Q: What is the starting design, and how does it sit on its target? These are the sequences.

Target, small ribosomal subunit protein uS15 from Escherichia coli: MSLSTEATAKIVSEFGRDANDTGSTEVQVALLTAQINHLQGHFAEHKKDHHSRRGLLRMVSQRRKLLDYLKRKDVARYTQLIERLGLRR

Starting nanobody (VHH): QVQLVESGGALVQPGGSLRLSCAASGFTDEKYGMRWYRQAPGKEREWVATITAGGYITAYEDSVKGRFTISRDDARNTVYLQMNSLKPEDTAVYYCAKDLNPSYFRPGIYSWGQGTQVTVSS

A: The structures and binding effects described here may be plausible, but all are computed, not measured. Numbering is sequential along each chain, with no antibody scheme.

The binder's CDR2 lies across the target's helices. Its Tyr56 rests on target Ala7, Lys10 and Ile11, and its Ile57 on Phe15, Ala30, Ala34 and Leu85, while its backbone hydrogen-bonds to target Glu14 and Asn37. In CDR3, Tyr104 and Phe105 cover the target stretch from Phe15 to Arg17. CDR1 supplies a salt bridge from Arg35 to target Glu83.

Q: What does Y104V in CDR3 do?

A: Predicted affinity is higher than for the starting design. The tyrosine lies against target Phe15, Gly16 and Glu26, hydrogen-bonding to Glu26. Valine gives up that bond and the Gly16 contact but meets target Gln80, Leu81 and Arg84. The backbones of binder Ser103 and Arg106 now bond to Arg84, with Arg106 letting go of Gln80. A compact side chain may let the loop settle closer to that helix. This candidate becomes the reference, the best design so far, on which further mutations are made and judged.

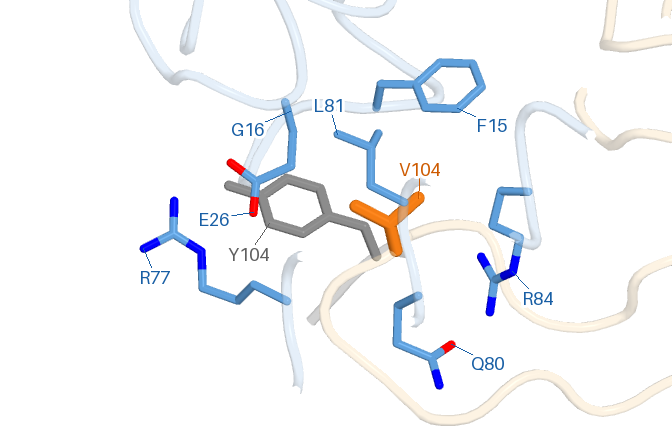
Y104V, with the old side chain in gray, the new one in orange, and target residues including Phe15, Glu26, Gln80 and Arg84 in blue. The close-ups each come from a single predicted structure, whose polar contacts are dashed; only those that persist from model to model count as bonds in the text.

Q: And G108P, further along the same loop?

A: It is expected to enhance affinity. Glycine only grazes target Gln80 and Arg84, whereas proline sits against Arg84. Binder Val104 loses its contact with target Glu26 but gains a backbone hydrogen bond to Arg84. Binder Arg106 recovers its backbone bond to target Gln80, which binder Pro107 now touches too. Proline restricts the backbone, so it plausibly holds the loop in a shape that suits this helix. The reference now carries Y104V and G108P.

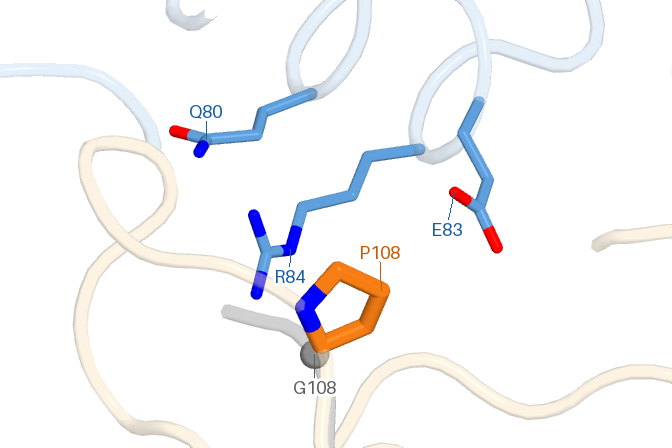
G108P beside target Gln80, Glu83 and Arg84.

Q: How do I57V and V104F fare together?

A: By the model, this candidate is much less likely to bind. The shorter side chain at binder position 57 keeps target Thr33, Ala34 and Leu85 but no longer reaches Phe15 or Ala30. Binder Phe104 adds contacts with target Glu26, Gln80 and Leu81, yet loses the backbone bond to Arg84. The bond from binder Gly54 to target Glu14 also goes. Thinner CDR2 packing, a bulky ring in CDR3, or both could be responsible, and neither mutation is kept.

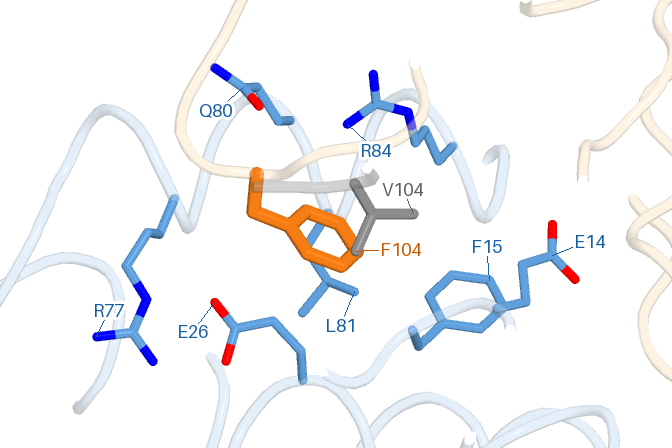
V104F among target residues including Phe15, Glu26, Gln80, Leu81 and Arg84.

Q: What about Y56I in CDR2?

A: Predicted affinity is about the same, so the reference keeps its tyrosine. Isoleucine covers the same target residues, Ala7, Lys10 and Ile11. This suggests that the patch needs a nonpolar surface against it, with no special requirement for a ring or hydroxyl.

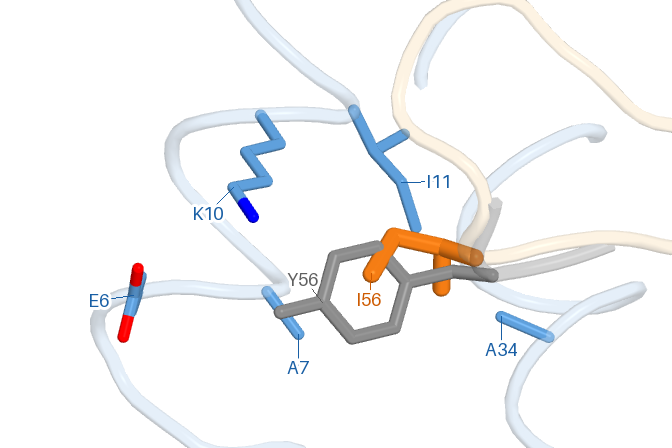
Y56I with target residues including Ala7, Lys10 and Ile11.

Q: How does V104W compare with the reference?

A: It is expected to reduce affinity. Tryptophan hydrogen-bonds to the backbone of target Phe15 and reaches Arg17, Glu26 and Arg77, but gives up valine's packing and backbone bond with Arg84. Binder Asn101 gains a backbone bond to Arg84, while binder Phe105 and Pro107 both lose packing. The large ring seems to disturb its neighbors, in keeping with a preference for something compact here. Valine stays.

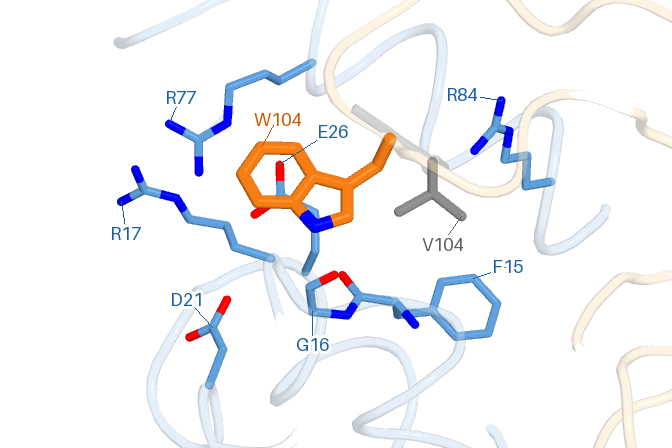
V104W with target residues including Phe15, Arg17, Glu26, Arg77 and Arg84.

Q: What happens with Y56H plus P107T?

A: Predicted affinity is far lower, and the reference stands. The more polar histidine holds on to target Ala7 but loses Lys10 and Ile11. In CDR3, proline rests on target Gln80, whereas threonine merely brushes Gln80 and Arg84. Binder Val104 regains target Glu26, but separate parts of the interface loosen at once, so the loss cannot be assigned to either mutation.

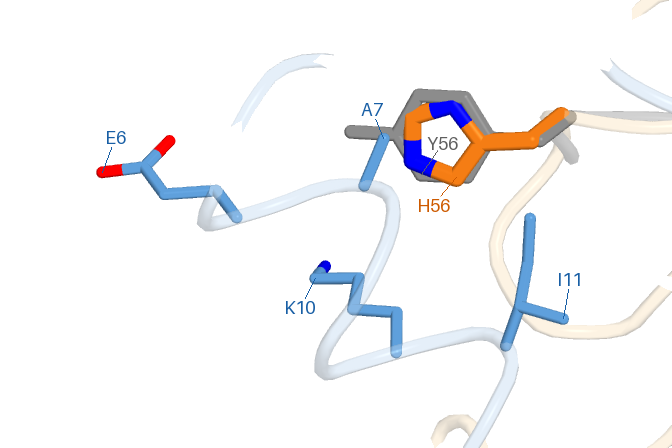
Y56H next to target Glu6, Ala7, Lys10 and Ile11.

Q: And if P107T comes with K31E in CDR1?

A: The model makes this candidate far less likely to bind as well. Binder Lys31 has no stable contact, and glutamate there forms a salt bridge with target Lys10. However, binder Thr107 again loses proline's packing on target Gln80, and CDR2 gives up the Ala53 packing and Gly54 bond with target Glu14, along with Tyr56's contact with target Ile11. The bridge and other new contacts evidently do not compensate. P107T is a suspect because both pairs share it, but neither isolates it. The pair is dropped.

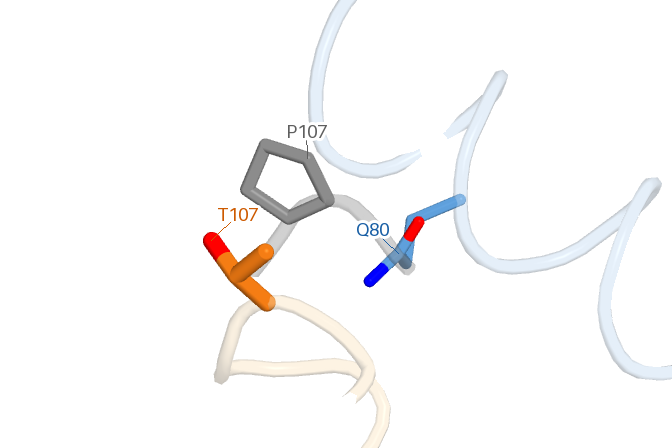
P107T beside target Gln80.

Q: What comes of combining Y56F and P108D?

A: The pair is expected to reduce affinity sharply and is not carried forward. In the reference, binder Tyr56 covers target Ala7, Lys10 and Ile11, and binder Pro108 lies against Arg84. The candidate cannot be placed reliably, so its contacts are unknown. Since phenylalanine only removes a hydroxyl and isoleucine is tolerated there, replacing the proline looks the likelier cause, though that is an inference.

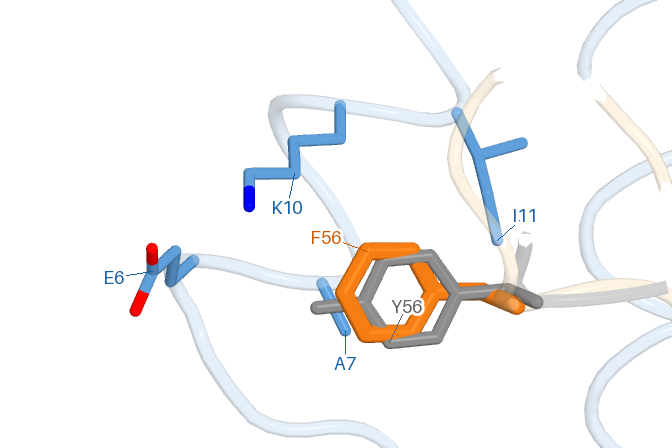
Y56F with target Glu6, Ala7, Lys10 and Ile11.

Q: What is the effect of F105E in CDR3?

A: Predicted affinity is lower. Phenylalanine spreads over target Gly16, Arg17, Glu26 and Arg77, and glutamate trades that for a salt bridge to Arg17. The backbone bonds from binder Gly54 to target Glu14 and from binder Val104 to target Arg84 also disappear. An exposed charge pair competes with water and is probably worth less here than a broad ring, so Phe105 remains.

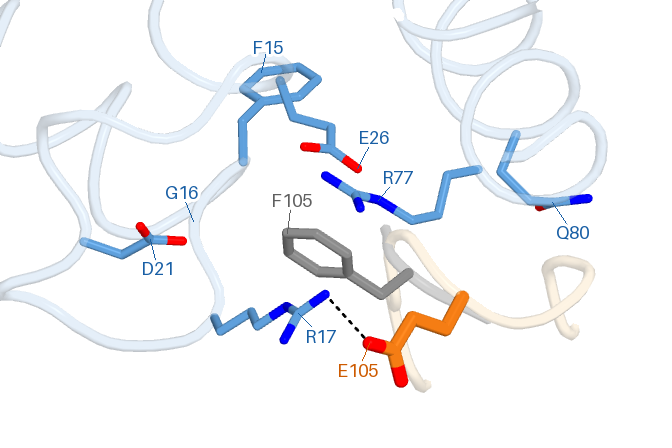
F105E among target residues including Gly16, Arg17, Glu26 and Arg77.

Q: How about T50Y in CDR2?

A: Binding becomes much less likely, by the model. Threonine hardly reaches target Arg84, while tyrosine presses on Arg84 and Leu85 and hydrogen-bonds to Glu14. Around it, binder Ala53 loses its packing and Gly54 its bond with Glu14, and binder Tyr56 leaves target Ile11. Binder Glu30 gains a salt bridge to target Lys10, but binder Arg35 ends up near the similarly charged Arg84. The added bulk may push CDR2 out of its seat, and the reference keeps threonine.

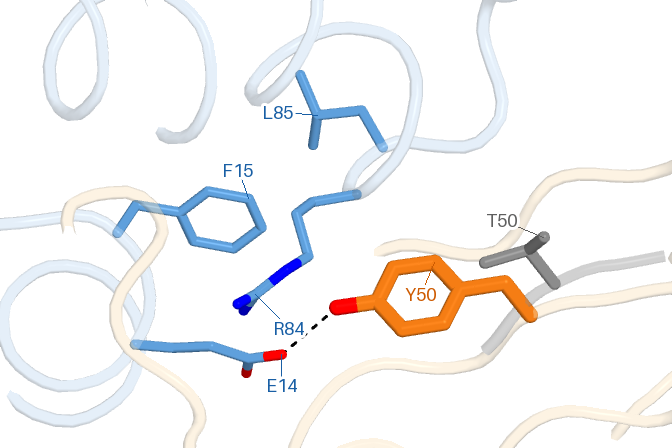
T50Y with target Glu14, Phe15, Arg84 and Leu85.

Q: Where does S103R in CDR3 leave the design?

A: With lower predicted affinity, so serine stays. Either residue bonds to target Arg84 through its backbone, and the long arginine side chain adds no contact. Elsewhere, binder Tyr56 loses target Ile11. These small differences do not clearly explain the result.

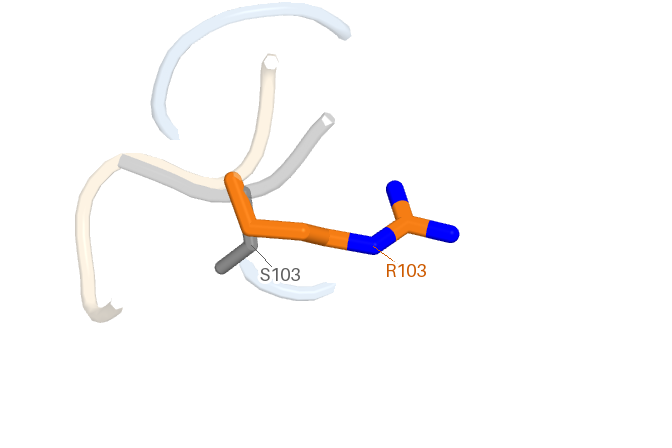
S103R, with no target residue near enough to be drawn.

Q: And R106Q, in the same loop?

A: The candidate is about as likely to bind as the reference, by the model, and does not replace it. Arginine and glutamine both hydrogen-bond to target Gln80 and Arg84 through the backbone, which probably explains why this side-chain swap matters so little.

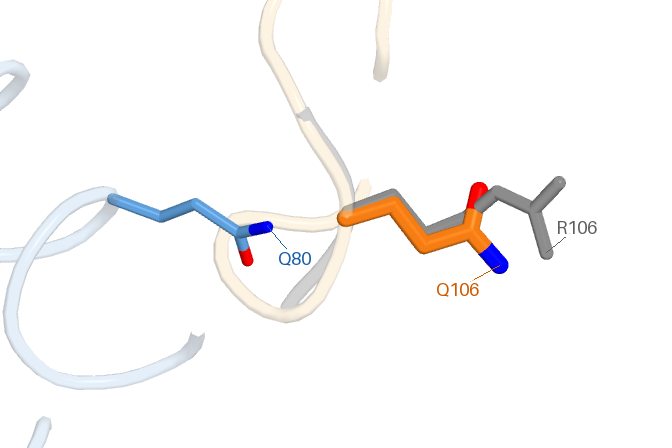
R106Q beside target Gln80.

Q: What do the predictions say about Y56R?

A: It is expected to reduce affinity greatly and is not kept. Tyrosine lies on target Ala7, Lys10 and Ile11, but with arginine there is no dependable binding arrangement to inspect. A positive charge would plausibly be unwelcome on a largely nonpolar patch beside a lysine, where uncharged isoleucine does as well as tyrosine.

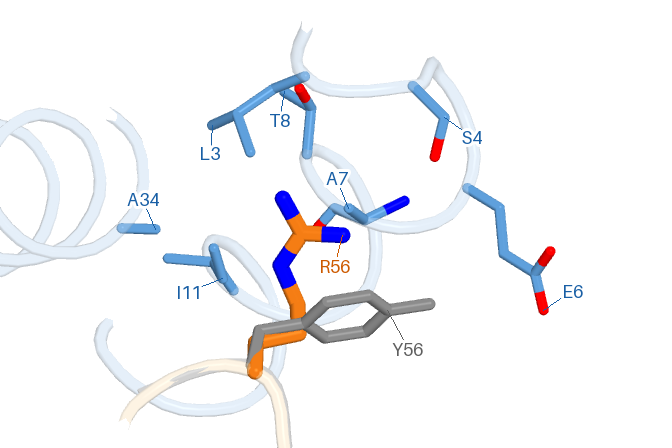
Y56R laid onto the reference's pose, with target residues including Glu6, Ala7, Ile11 and Ala34.

Q: How does D99F in CDR3 turn out?

A: Predicted affinity is much lower. Binder Asp99 forms a salt bridge with target Arg84, the residue around which much of CDR3 gathers. Phenylalanine cannot supply that charge and is considerably larger. The candidate's placement is too uncertain to show whether the lost bridge or the bulk matters more. Aspartate is retained.

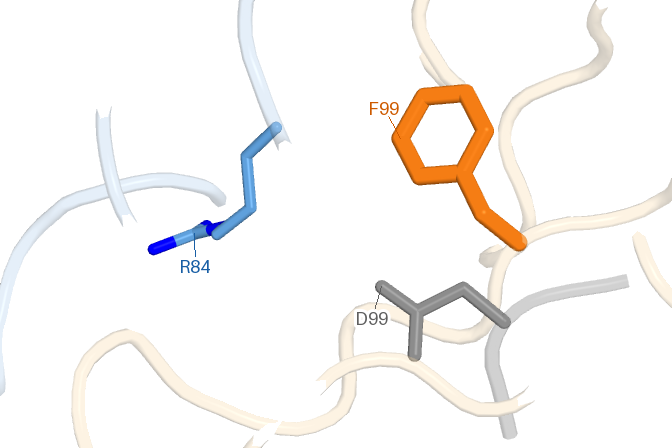
D99F next to target Arg84.

Q: What about Y32T with R35N, both in CDR1?

A: This candidate is more likely to bind, by the model, and becomes the reference. Binder position 32 makes no lasting contact as either tyrosine or threonine. Binder Arg35 hydrogen-bonds to the backbone of target Glu83, and asparagine gives that up with no steady contact in its place, while binder Pro108 gains packing on Glu83. Smaller side chains may leave CDR3 more room, or removing a positive charge may ease the approach to target Arg84. The contacts settle neither idea, and neither mutation can be credited alone.

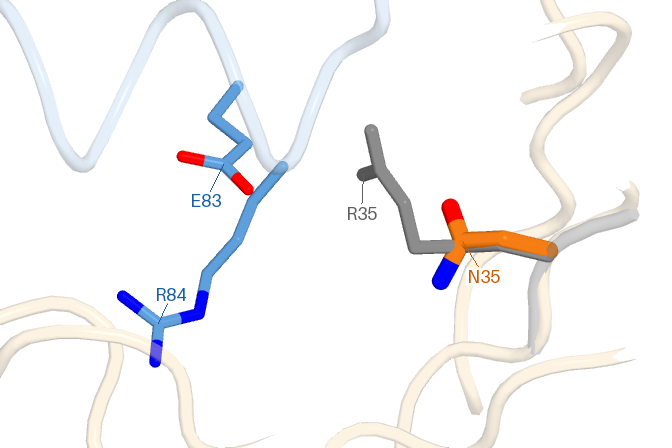
R35N with target Glu83 and Arg84.

Q: What do R106S and P107F do together?

A: They are expected to reduce affinity by a large margin, so the reference is unchanged. There, the backbone of binder Arg106 bonds to target Gln80 and Arg84, and binder Pro107 rests on Gln80. The candidate yields no trustworthy complex for comparison. Position 106 tolerates glutamine, and the other candidates lacking Pro107 also do badly, which points to the proline without isolating it.

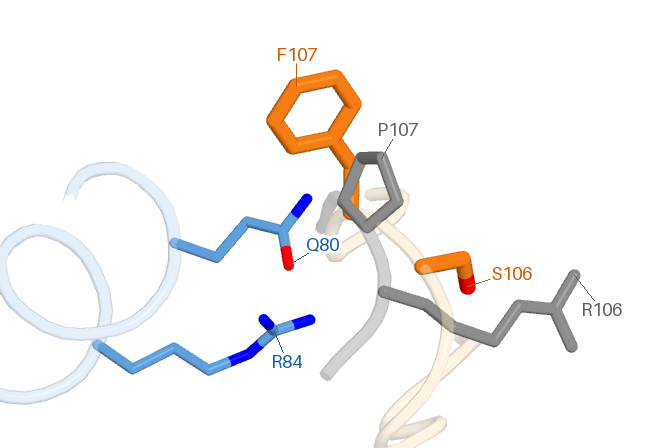
R106S and P107F laid onto the reference's pose, with target Gln80 and Arg84.

Q: Which design is best overall?

A: The one carrying Y32T, R35N, Y104V and G108P. Its predicted affinity is far higher than the starting design's, and its interface is modelled with confidence.

Its sequence is: QVQLVESGGALVQPGGSLRLSCAASGFTDEKTGMNWYRQAPGKEREWVATITAGGYITAYEDSVKGRFTISRDDARNTVYLQMNSLKPEDTAVYYCAKDLNPSVFRPPIYSWGQGTQVTVSS

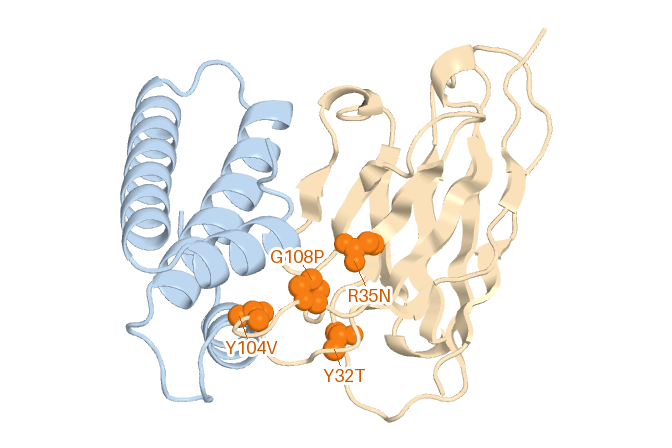
The whole final complex, with the target in pale blue, the binder in pale orange, and side chains that differ from the start as orange spheres.

Q: So what does this target want from a binder?

A: The predictions favor a CDR3 shaped around target Gln80 and Arg84. On the binder, that means a negative charge at Asp99, a compact nonpolar Val104, a broad ring at Phe105, and proline at 108 and probably 107. Positions 103 and 106 bond through the backbone, though serine is preferred to arginine at 103, while 106 accepts arginine or glutamine.

In CDR2, they favor an uncharged packing residue such as tyrosine or isoleucine at 56, probably the full reach of Ile57, and intact backbone bonds to target Glu14 and Asn37. In CDR1, Thr32 and Asn35 are favored as a pair.

They disfavor large aromatics at binder positions 50, 99 and 104, arginine at 56, and trading the Phe105 ring for a charge. A new salt bridge or hydrogen bond tends not to raise predicted affinity when it comes at the cost of the surrounding packing and backbone bonds.